# Tuning a helical minibinder against ribosomal protein bS6

The starting design is a 66-residue, three-helix minibinder that lies mostly against the β-strands of its target, small ribosomal subunit protein bS6 from Bacillota.

Target sequence: MRNYEALYIVRPELSEEEQQAVAKKFADIVAQNGGEVTKLDIWGKRRLAYEVKKLREGIYILMQFKAEARVAQEVERVMKITDEVIRQLVVRLEDDALLAGEEEEAPVEQGEPAAEEEQTVAAEE

Starting binder: GPPSSAESEEEREELFKLVANILLEMLGGPEEIEREMRERLGKVSDKDYEEAAKKFYVEMRRKAAQ

Structure prediction before any mutation:
Amino acid sequence: MRNYEALYIVRPELSEEEQQAVAKKFADIVAQNGGEVTKLDIWGKRRLAYEVKKLREGIYILMQFKAEARVAQEVERVMKITDEVIRQLVVRLEDDALLAGEEEEAPVEQGEPAAEEEQTVAAEE
Amino acid sequence: GPPSSAESEEEREELFKLVANILLEMLGGPEEIEREMRERLGKVSDKDYEEAAKKFYVEMRRKAAQ
């Protein structure tokens, strides 16, 4: 399990109830797949220093969580196709002071993935 | 459709804006954040840009937490 942070911007016209529903949607994905949400914080509407998707405002939501990489990738994937989400940033936090915990695993004996070279898929469609 | 050079530049700019918006809001962004982003990400190839931007974000979050 690794520590992740997702910070995403949702449409500014969402009500508080809609904001909470969107945040719950992604938190549930983490929890239902064996992860743990460690922080969920709705910052409210902010004026954007730079326009994003032609919007000058947006609502920031922060979610920190522990999960396997596959779960973090699924969260990011679902965010990209969720209409209410304008943009998202999902990053892995390693030995960051933000989480105080550190889990380090020595590389396994095979440096090359057991999966074939064609397993790498760039989904740019 | 397949990405083009112009589309890749737009994706870079959108990701730059996203990271900048977040860091400035989160850390009370001084001009230093924007200047370092332009210097460090301006040299990165389109292919490596997203990873570099994420790495920069994590680095800045880590510095602020210390």
């Amino acid at each position: 399990m690794r520590n992740y942070e997702a910070l995403y911007i949702v449409r500014p016209e969402l009500s508080e109830e809609e904001q909470q529903a969107v945040a719950k949607k992604f938190a549930d994905i983490v929890a239902q797949n064996g992860g743990e949400v460690t922080k969920l914080d709705i910052w409210g509407k902010r004026r954007l220093a730079y326009e994003v998707k032609k919007l000058r405002e947006g609502i920031y939501i922060l979610m920190q969580f522990k999960a396997e990489a596959r779960v973090a990738q699924e969260v990011e994937r679902v965010m990209k196709i969720t209409d209410e989400v304008i943009r998202q940033l999902v990053v892995r936090l390693e030995d960051d002071a933000l989480l105080a915990g550190e889990e380090e695993e020595a590389p396994v004996e095979q440096g090359e993935p057991a999966a074939e070279e064609e397993q790498t898929v760039a989904a740019e469609e | 459709g397949p990405p083009s050079s112009a589309e890749s530049e737009e994706e870079r700019e959108e990701l730059f804006k996203l990271v900048a918006n977040i860091l400035l809001e989160m850390l009370g962004g001084p001009e230093e954040i924007e200047r370092e982003m332009r210097e460090r990400l301006g040299k990165v190839s389109d292919k490596d840009y997203e990873e570099a931007a994420k790495k920069f974000y994590v680095e800045m979050r880590r510095k602020a937490a210390q």

The binder's first helix sets L18, V19, I22 and M26 against a largely nonpolar surface that includes the target's L7, I9, W43 and L89. Its N21 hydrogen-bonds to the loop holding the target's A49 and Y50, and its E34 reaches that tyrosine from the second helix. In the third helix, K54, Y57 and V58 cover the target's V91.

All structures and binding effects here are computed estimates, untested by experiment. Each mutant is built on the best design so far, called the baseline, and compared with it.

## A20F and N21W

Carrying A20F and N21W, the binder is predicted to be weaker than the baseline. Both old and new side chains at position 20 lean on the target's Y50. The tryptophan finds new packing and a hydrogen bond to the target's Y60, but gives up asparagine's bonds to the backbone of the target's A49 and Y50. The binder's E34 also loses its bond to Y50. Added bulk may be a poor trade for well-placed polar contacts.

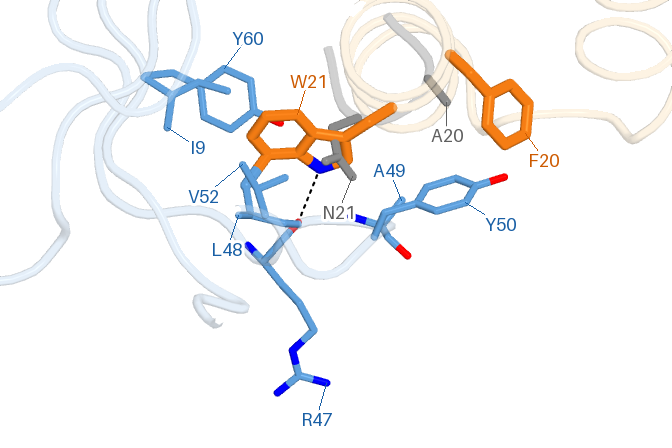
N21W and A20F near the target's L48, A49, Y50 and Y60, with old side chains gray, new ones orange and target residues blue. Each close-up shows one of several predicted models, with close polar atoms joined by dashes; the discussion ignores those that don't recur across predictions.

## N21R and E25Y

N21R with E25Y yields a binder expected to grip far less firmly than the baseline. The pair removes both the asparagine's hydrogen bonds to the loop and the glutamate's salt bridge to the target's R46. The mutant has no reliable modeled placement, so what the larger replacements touch is unknown.

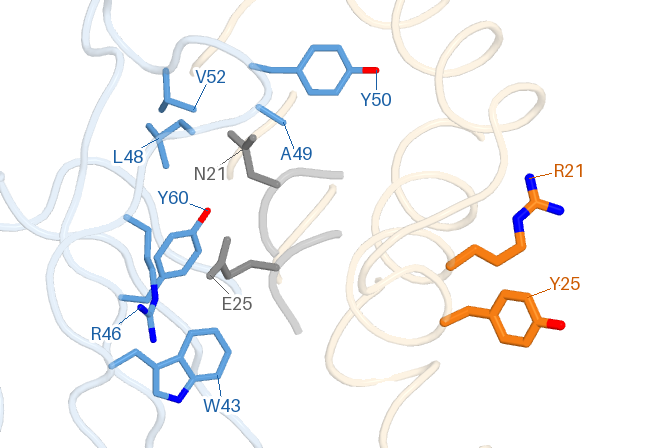
E25Y and N21R, overlaid on the earlier pose, near the target's W43, R46, A49 and Y50.

## A20H, E25D and R62M

Swapping in A20H, E25D and R62M leaves a weaker binder, by prediction. Histidine brings a polar ring beside the target's Y50, and aspartate keeps the charge that paired with the target's R46 but shortens its reach. The binder's R62 was only grazing the target's D95. With the docking uncertain, no single cause stands out.

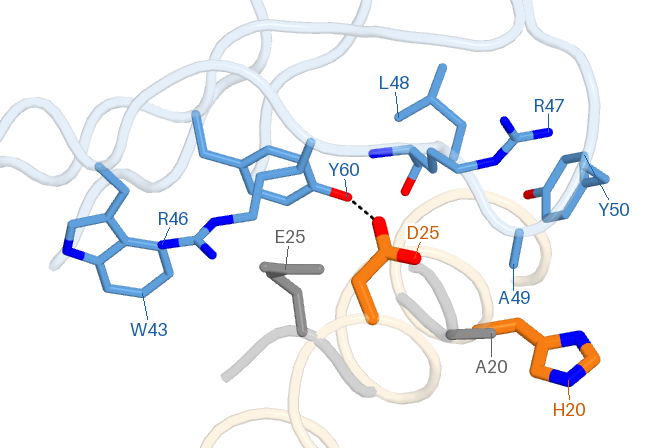
E25D and A20H near the target's W43, R46, Y50 and Y60.

## L24M and E34A

The modeled L24M/E34A mutant seems to bind about as strongly as the baseline, which stays unchanged. Methionine settles against the target's Y50, which leucine only brushed, while alanine gives up glutamate's hydrogen bond and most of its contact with that ring. The effects may cancel, or both may be small.

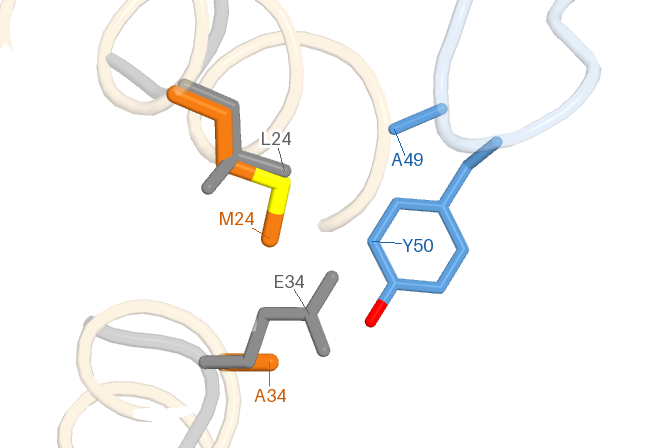
L24M and E34A beside the target's A49 and Y50, with the old binder overlaid on the new pose.

## E50Y and K54F

The predicted effect of E50Y and K54F is to weaken binding greatly. Replacing the binder's E50 removes a negative charge near the target's E76, which sounds helpful. But lysine 54 formed a salt bridge with E76, packed against the target's L89 and V91, and hydrogen-bonded to the backbone of V90 between them. Phenylalanine can offer only the packing, a plausible problem, though the mutant's position is too uncertain to tell.

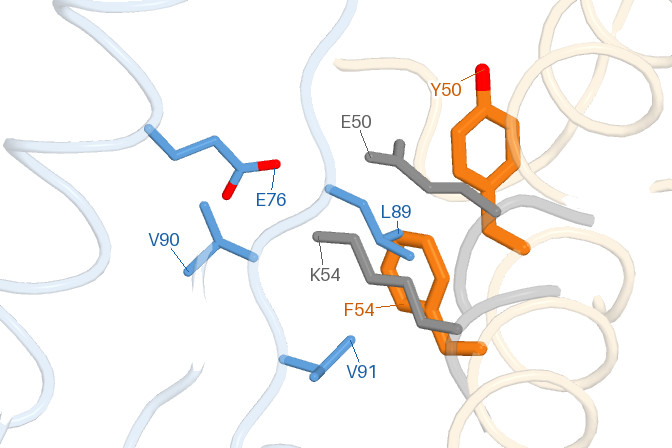
K54F and E50Y near the target's E76, L89, V90 and V91.

## L24V and R61K

Carrying L24V and R61K, the binder is predicted to be stronger, and it becomes the new baseline. Valine stays at the fringe, just brushing the target's A49. Lysine preserves arginine's salt bridge to the target's E5 and contact with its L98, and also packs against E5. That closer fit may help, though the two substitutions cannot be separated.

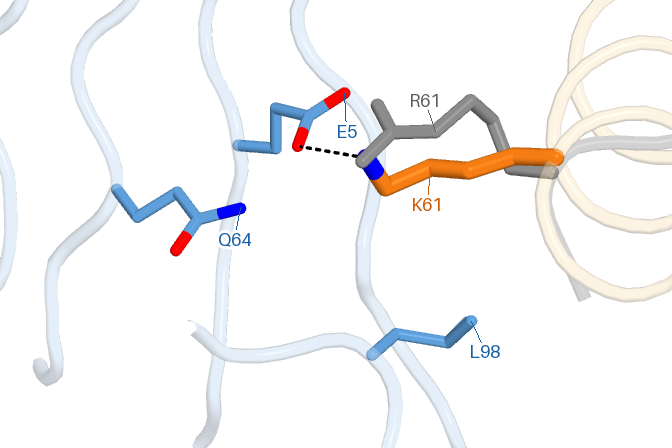
R61K among the target's E5, Q64 and L98.

## A20D and K54P

A20D with K54P yields a much looser predicted grip than the baseline's. No dependable pose emerges, but both changes are chemically awkward. Aspartate puts a charge where alanine rested on the target's Y50. Proline removes lysine's contacts with the target's E76 and the L89 to V91 strand, and may kink the binder's third helix.

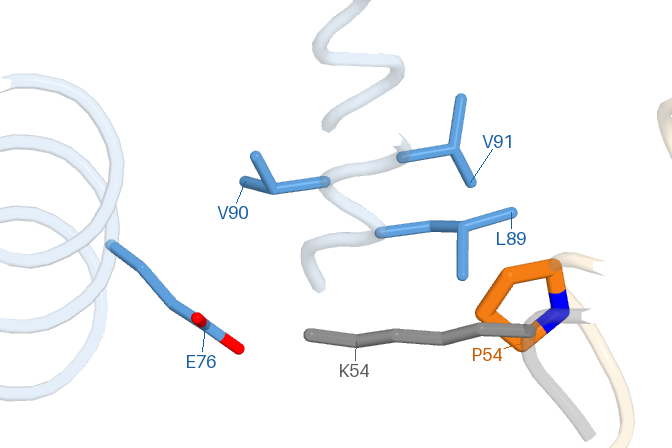
K54P near the target's E76, L89, V90 and V91.

## L18I and I22L

Swapping in L18I and I22L is expected to leave a weaker binder. Position 18 keeps the target's R87 but loses its I9 and Q88. Position 22 still meets the target's L7, Y60 and L89, while the binder's Y57 stops packing on the target's E5. Leucine and isoleucine differ only in where they branch, so shape appears to matter here as well as hydrophobicity.

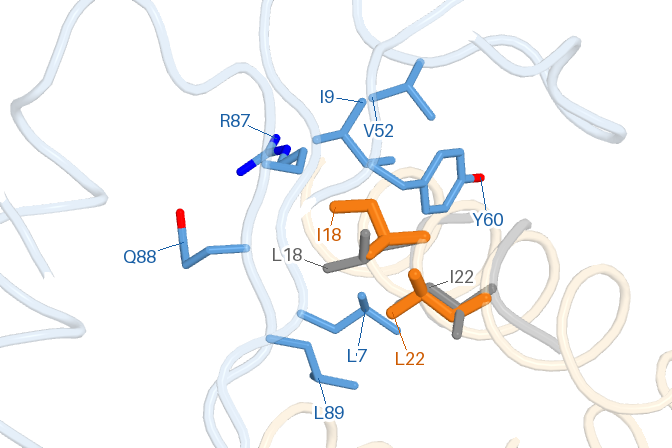
I22L and L18I near the target's L7, I9, Y60, R87, Q88 and L89.

## I22L and V58Q

In the model, the I22L/V58Q mutant seems to bind far less strongly than the baseline. Leucine this time loses the target's L89, and the binder's Y57 again stops packing on the target's E5. Glutamine trades valine's contact with the target's V91 for a hydrogen bond to the backbone of its R92. The new bond probably cannot repay the nonpolar packing lost at both positions.

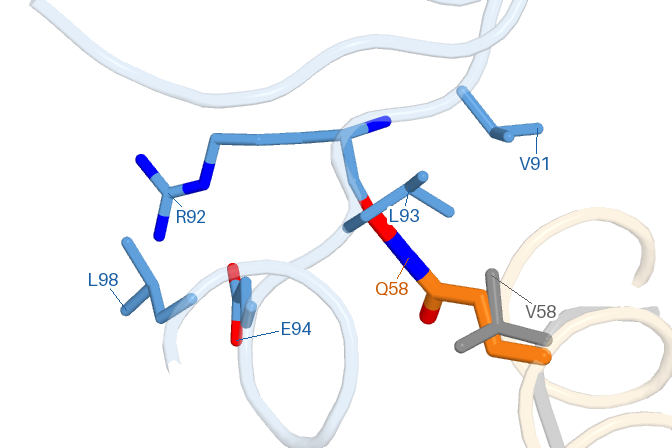
V58Q beside the target's V91 and R92.

## V24I, E34S and K61M

What V24I, E34S and K61M do to predicted binding is weaken it. Isoleucine sits more fully against the target's A49, and serine keeps a hydrogen bond to its Y50 without glutamate's packing. Uncharged methionine makes no lasting contact, forfeiting lysine's salt bridge to the target's E5, which looks like the likeliest cost. The binder's E25 also slips off the target's W43.

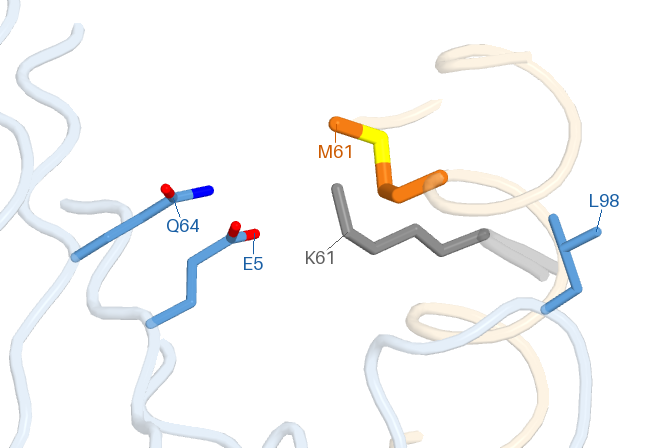
K61M near the target's E5, Q64 and L98.

## E14A, L15R and E34H

Carrying E14A, L15R and E34H, the binder is probably far weaker than the baseline, according to the prediction. Alanine removes a salt bridge to the target's R87, and arginine adds a like charge nearby, where leucine skimmed the target's L89. Histidine replaces a hydrogen-bond partner of the target's Y50. Repulsion is one possible explanation, but the mutant cannot be placed with confidence.

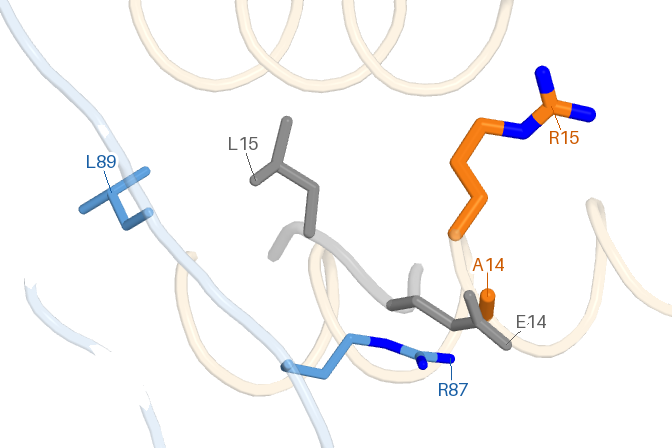
E14A and L15R, overlaid on the earlier pose, near the target's R87 and L89.

## V19W and A20L

V19W with A20L yields a binder computed to hold on less firmly than the baseline. The larger side chains keep the same partners, the target's L89 and Y50 respectively. Around them, the binder's L15 gains the target's R87, but its L18, I22 and E25 lose packing against the target's Q88, Y60 and R46. The extra bulk may prop the first helix away from the surface.

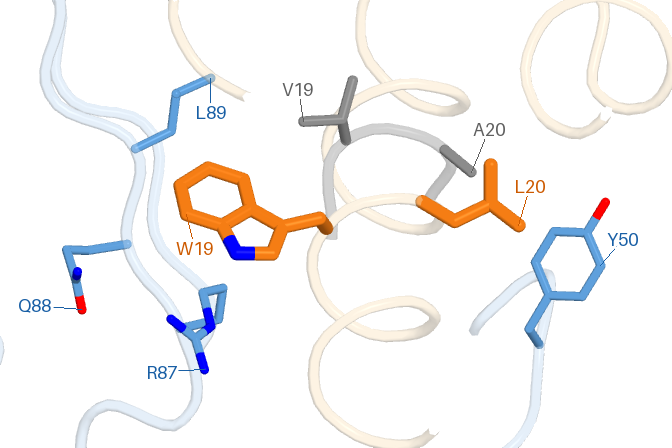
V19W and A20L near the target's Y50, R87, Q88 and L89.

## V24L, E25Y and R62L

Swapping in V24L, E25Y and R62L should leave a weaker binder, going by the model. The restored leucine 24 only skims the target's loop, while leucine 62 gains packing on the target's D95 and L98. Tyrosine keeps the target's W43 and R46, but exchanges the salt bridge for a hydrogen bond and loses the target's Y60. A large ring may fit poorly here, although the other changes could contribute.

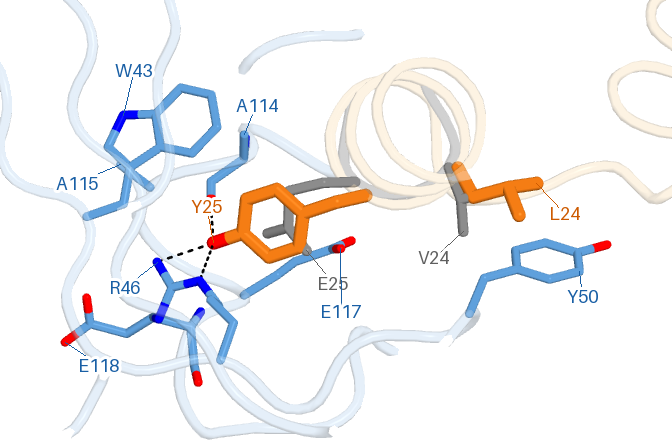
E25Y and V24L near the target's W43, R46 and Y50, with the old binder overlaid on the new pose.

## E25Q, Y57E and R62M

The E25Q/Y57E/R62M mutant seems, by prediction, to bind far less strongly than the baseline. Glutamine neutralizes the charge facing the target's R46, and methionine replaces a marginal contact. Y57E is the chief suspect, since tyrosine covered the target's L89 and V91 and hydrogen-bonded to its E5, which glutamate would tend to repel. Without a trustworthy pose, that remains an inference.

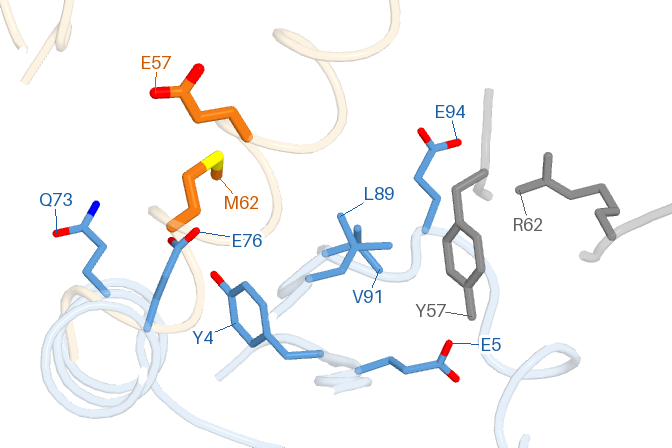
Y57E and R62M, overlaid on the earlier pose, near the target's E5, L89 and V91.

## E25A, L27Y and P30R

The expected effect of E25A, L27Y and P30R is to strengthen binding, and all three enter the baseline. Where proline barely reached the target's Y50, arginine packs on its A49 and hydrogen-bonds to that residue's backbone. Position 27 stays out of contact. Alanine keeps only the target's Y60, so the salt bridge to its R46 is evidently dispensable in this combination.

Elsewhere, the binder's F16 gains the target's Y50, while its L18 loses the target's I9 and Q88. A better hold on the loop may outweigh these losses.

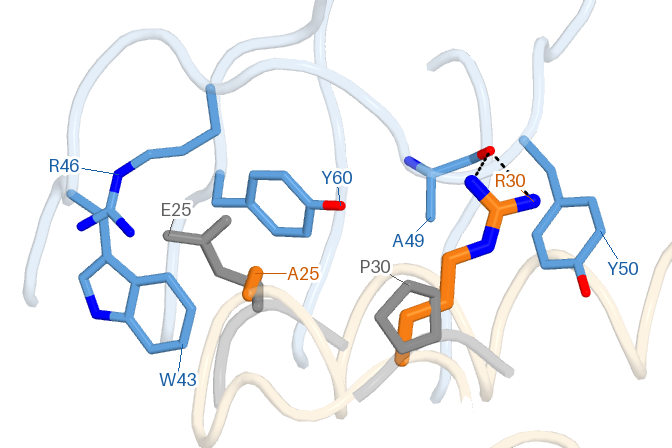
E25A and P30R near the target's W43, R46, A49, Y50 and Y60.

## F16A, I22D and E50N

Carrying F16A, I22D and E50N, the binder is predicted to be much weaker than the baseline, and its placement is unresolved. Alanine removes the ring that met the target's Y50, and asparagine removes a like charge near its E76. Aspartate is probably the most costly, putting a charge where isoleucine nestled among the target's L7, Y60 and L89.

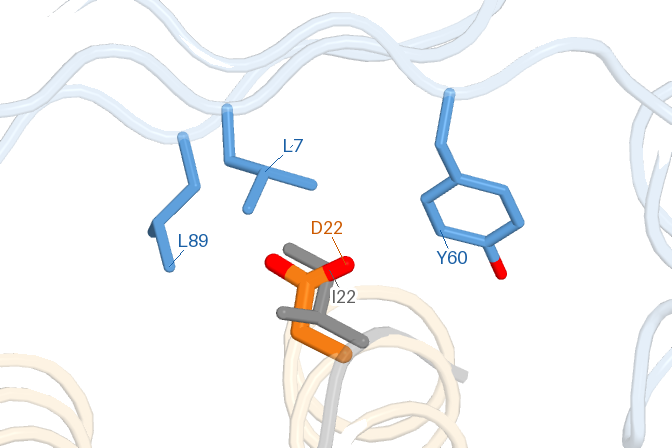
I22D, overlaid on the earlier pose, among the target's L7, Y60 and L89.

## A20V, M26R and E36L

A20V, M26R and E36L yield a firmer predicted grip, and this mutant becomes the baseline. Valine keeps alanine's contact with the target's Y50, and position 36 has no steady partner before or after. Arginine is the likeliest contributor: it packs on the target's W43 as methionine did, while its charged tip adds a salt bridge to the target's E5.

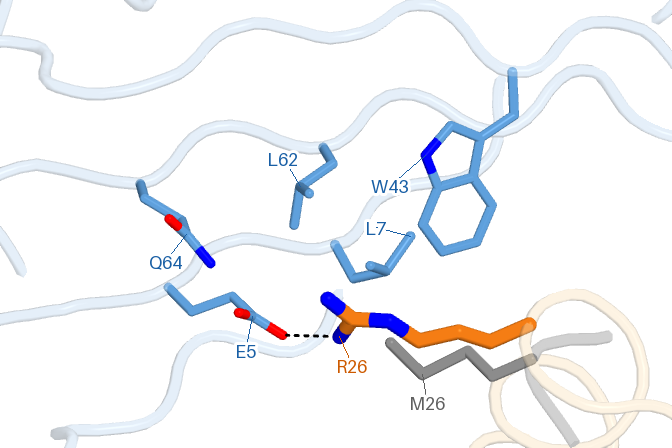
M26R among the target's E5, L7, W43 and L62.

## L15M and K17E

Swapping in L15M and K17E is expected to leave a stronger binder, and both are carried forward. Methionine grazes the target's L89 just as leucine did, and glutamate packs on its Y50 just as lysine did. The binder's pose shifts, but these contacts do not explain the gain.

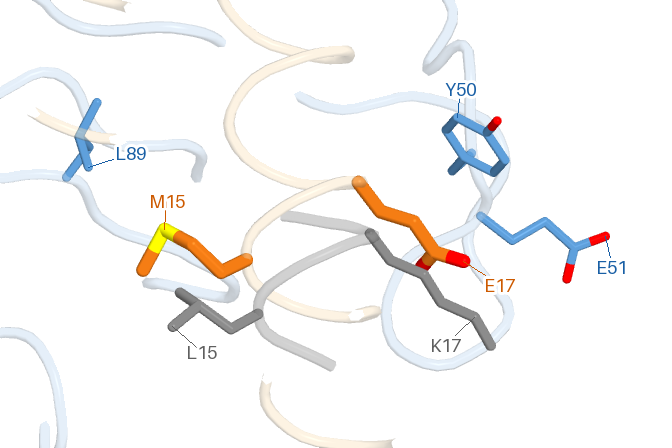
K17E and L15M near the target's Y50, E51 and L89.

## E59D and K61Y

The modeled E59D/K61Y mutant seems to bind far less strongly than the baseline. The pose shifts, and position 59, previously out of contact, brings a negative charge close to the target's D96. Tyrosine hydrogen-bonds to the target's Q64 and packs on its L93, but abandons the salt bridge to its E5. As with K61M, losing that charge pair may be costly, here compounded by repulsion.

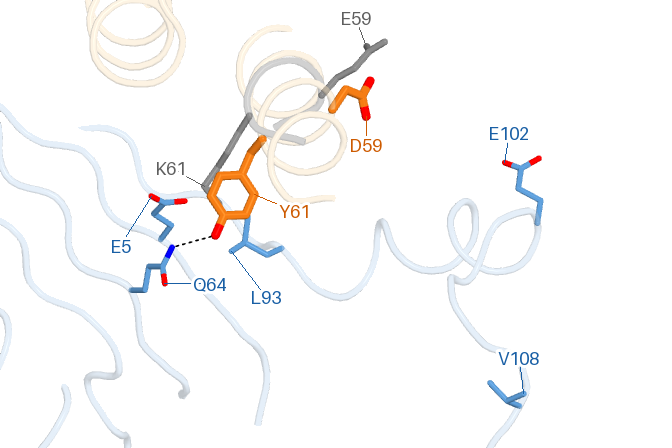
K61Y and E59D near the target's E5, Q64 and L93.

## What this target wants from a binder

The best design combines L15M, K17E, A20V, L24V, E25A, M26R, L27Y, P30R, E36L and R61K. It is predicted to bind far more strongly than the starting design, with a confidently modeled interface.

Final binder: GPPSSAESEEEREEMFELVVNILVARYGGREEIERLMRERLGKVSDKDYEEAAKKFYVEMKRKAAQ

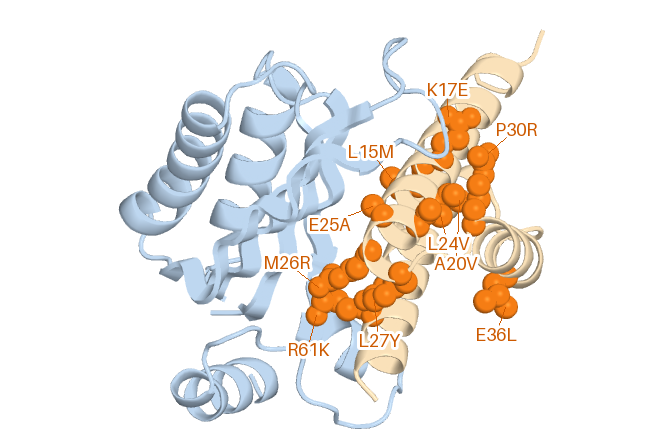
The whole final complex, with the target pale blue, the binder pale orange and side chains that differ from the start shown as orange spheres.

Substitutions always came in groups, so preferences at individual positions are inferences. On the target's strands, the predictions favor well-fitted nonpolar side chains: the binder's L18 and I22 across the target's R87, L89 and L7, and its Y57 and V58 over the target's V91. Lysine suits binder position 54, where it both packs and bonds to the backbone of the target's V90. Around the target's E5, they favor positive charges at binder positions 26 and 61, alongside the hydroxyl of Y57.

At the target's A49 and Y50 loop, the predictions favor backbone hydrogen bonds from the binder's N21 and R30, with its F16, E17, V20 and E34 gathered around the tyrosine. Compact side chains do well at binder positions 20, 24 and 25.

They disfavor bulky replacements at binder positions 19 to 21, leucine or a charge at 22, a polar side chain at 58, loss of the lysines at 54 and 61, and new acidic groups near the target's E5 or D96. An added contact seems worthwhile mainly when the surrounding fit survives it.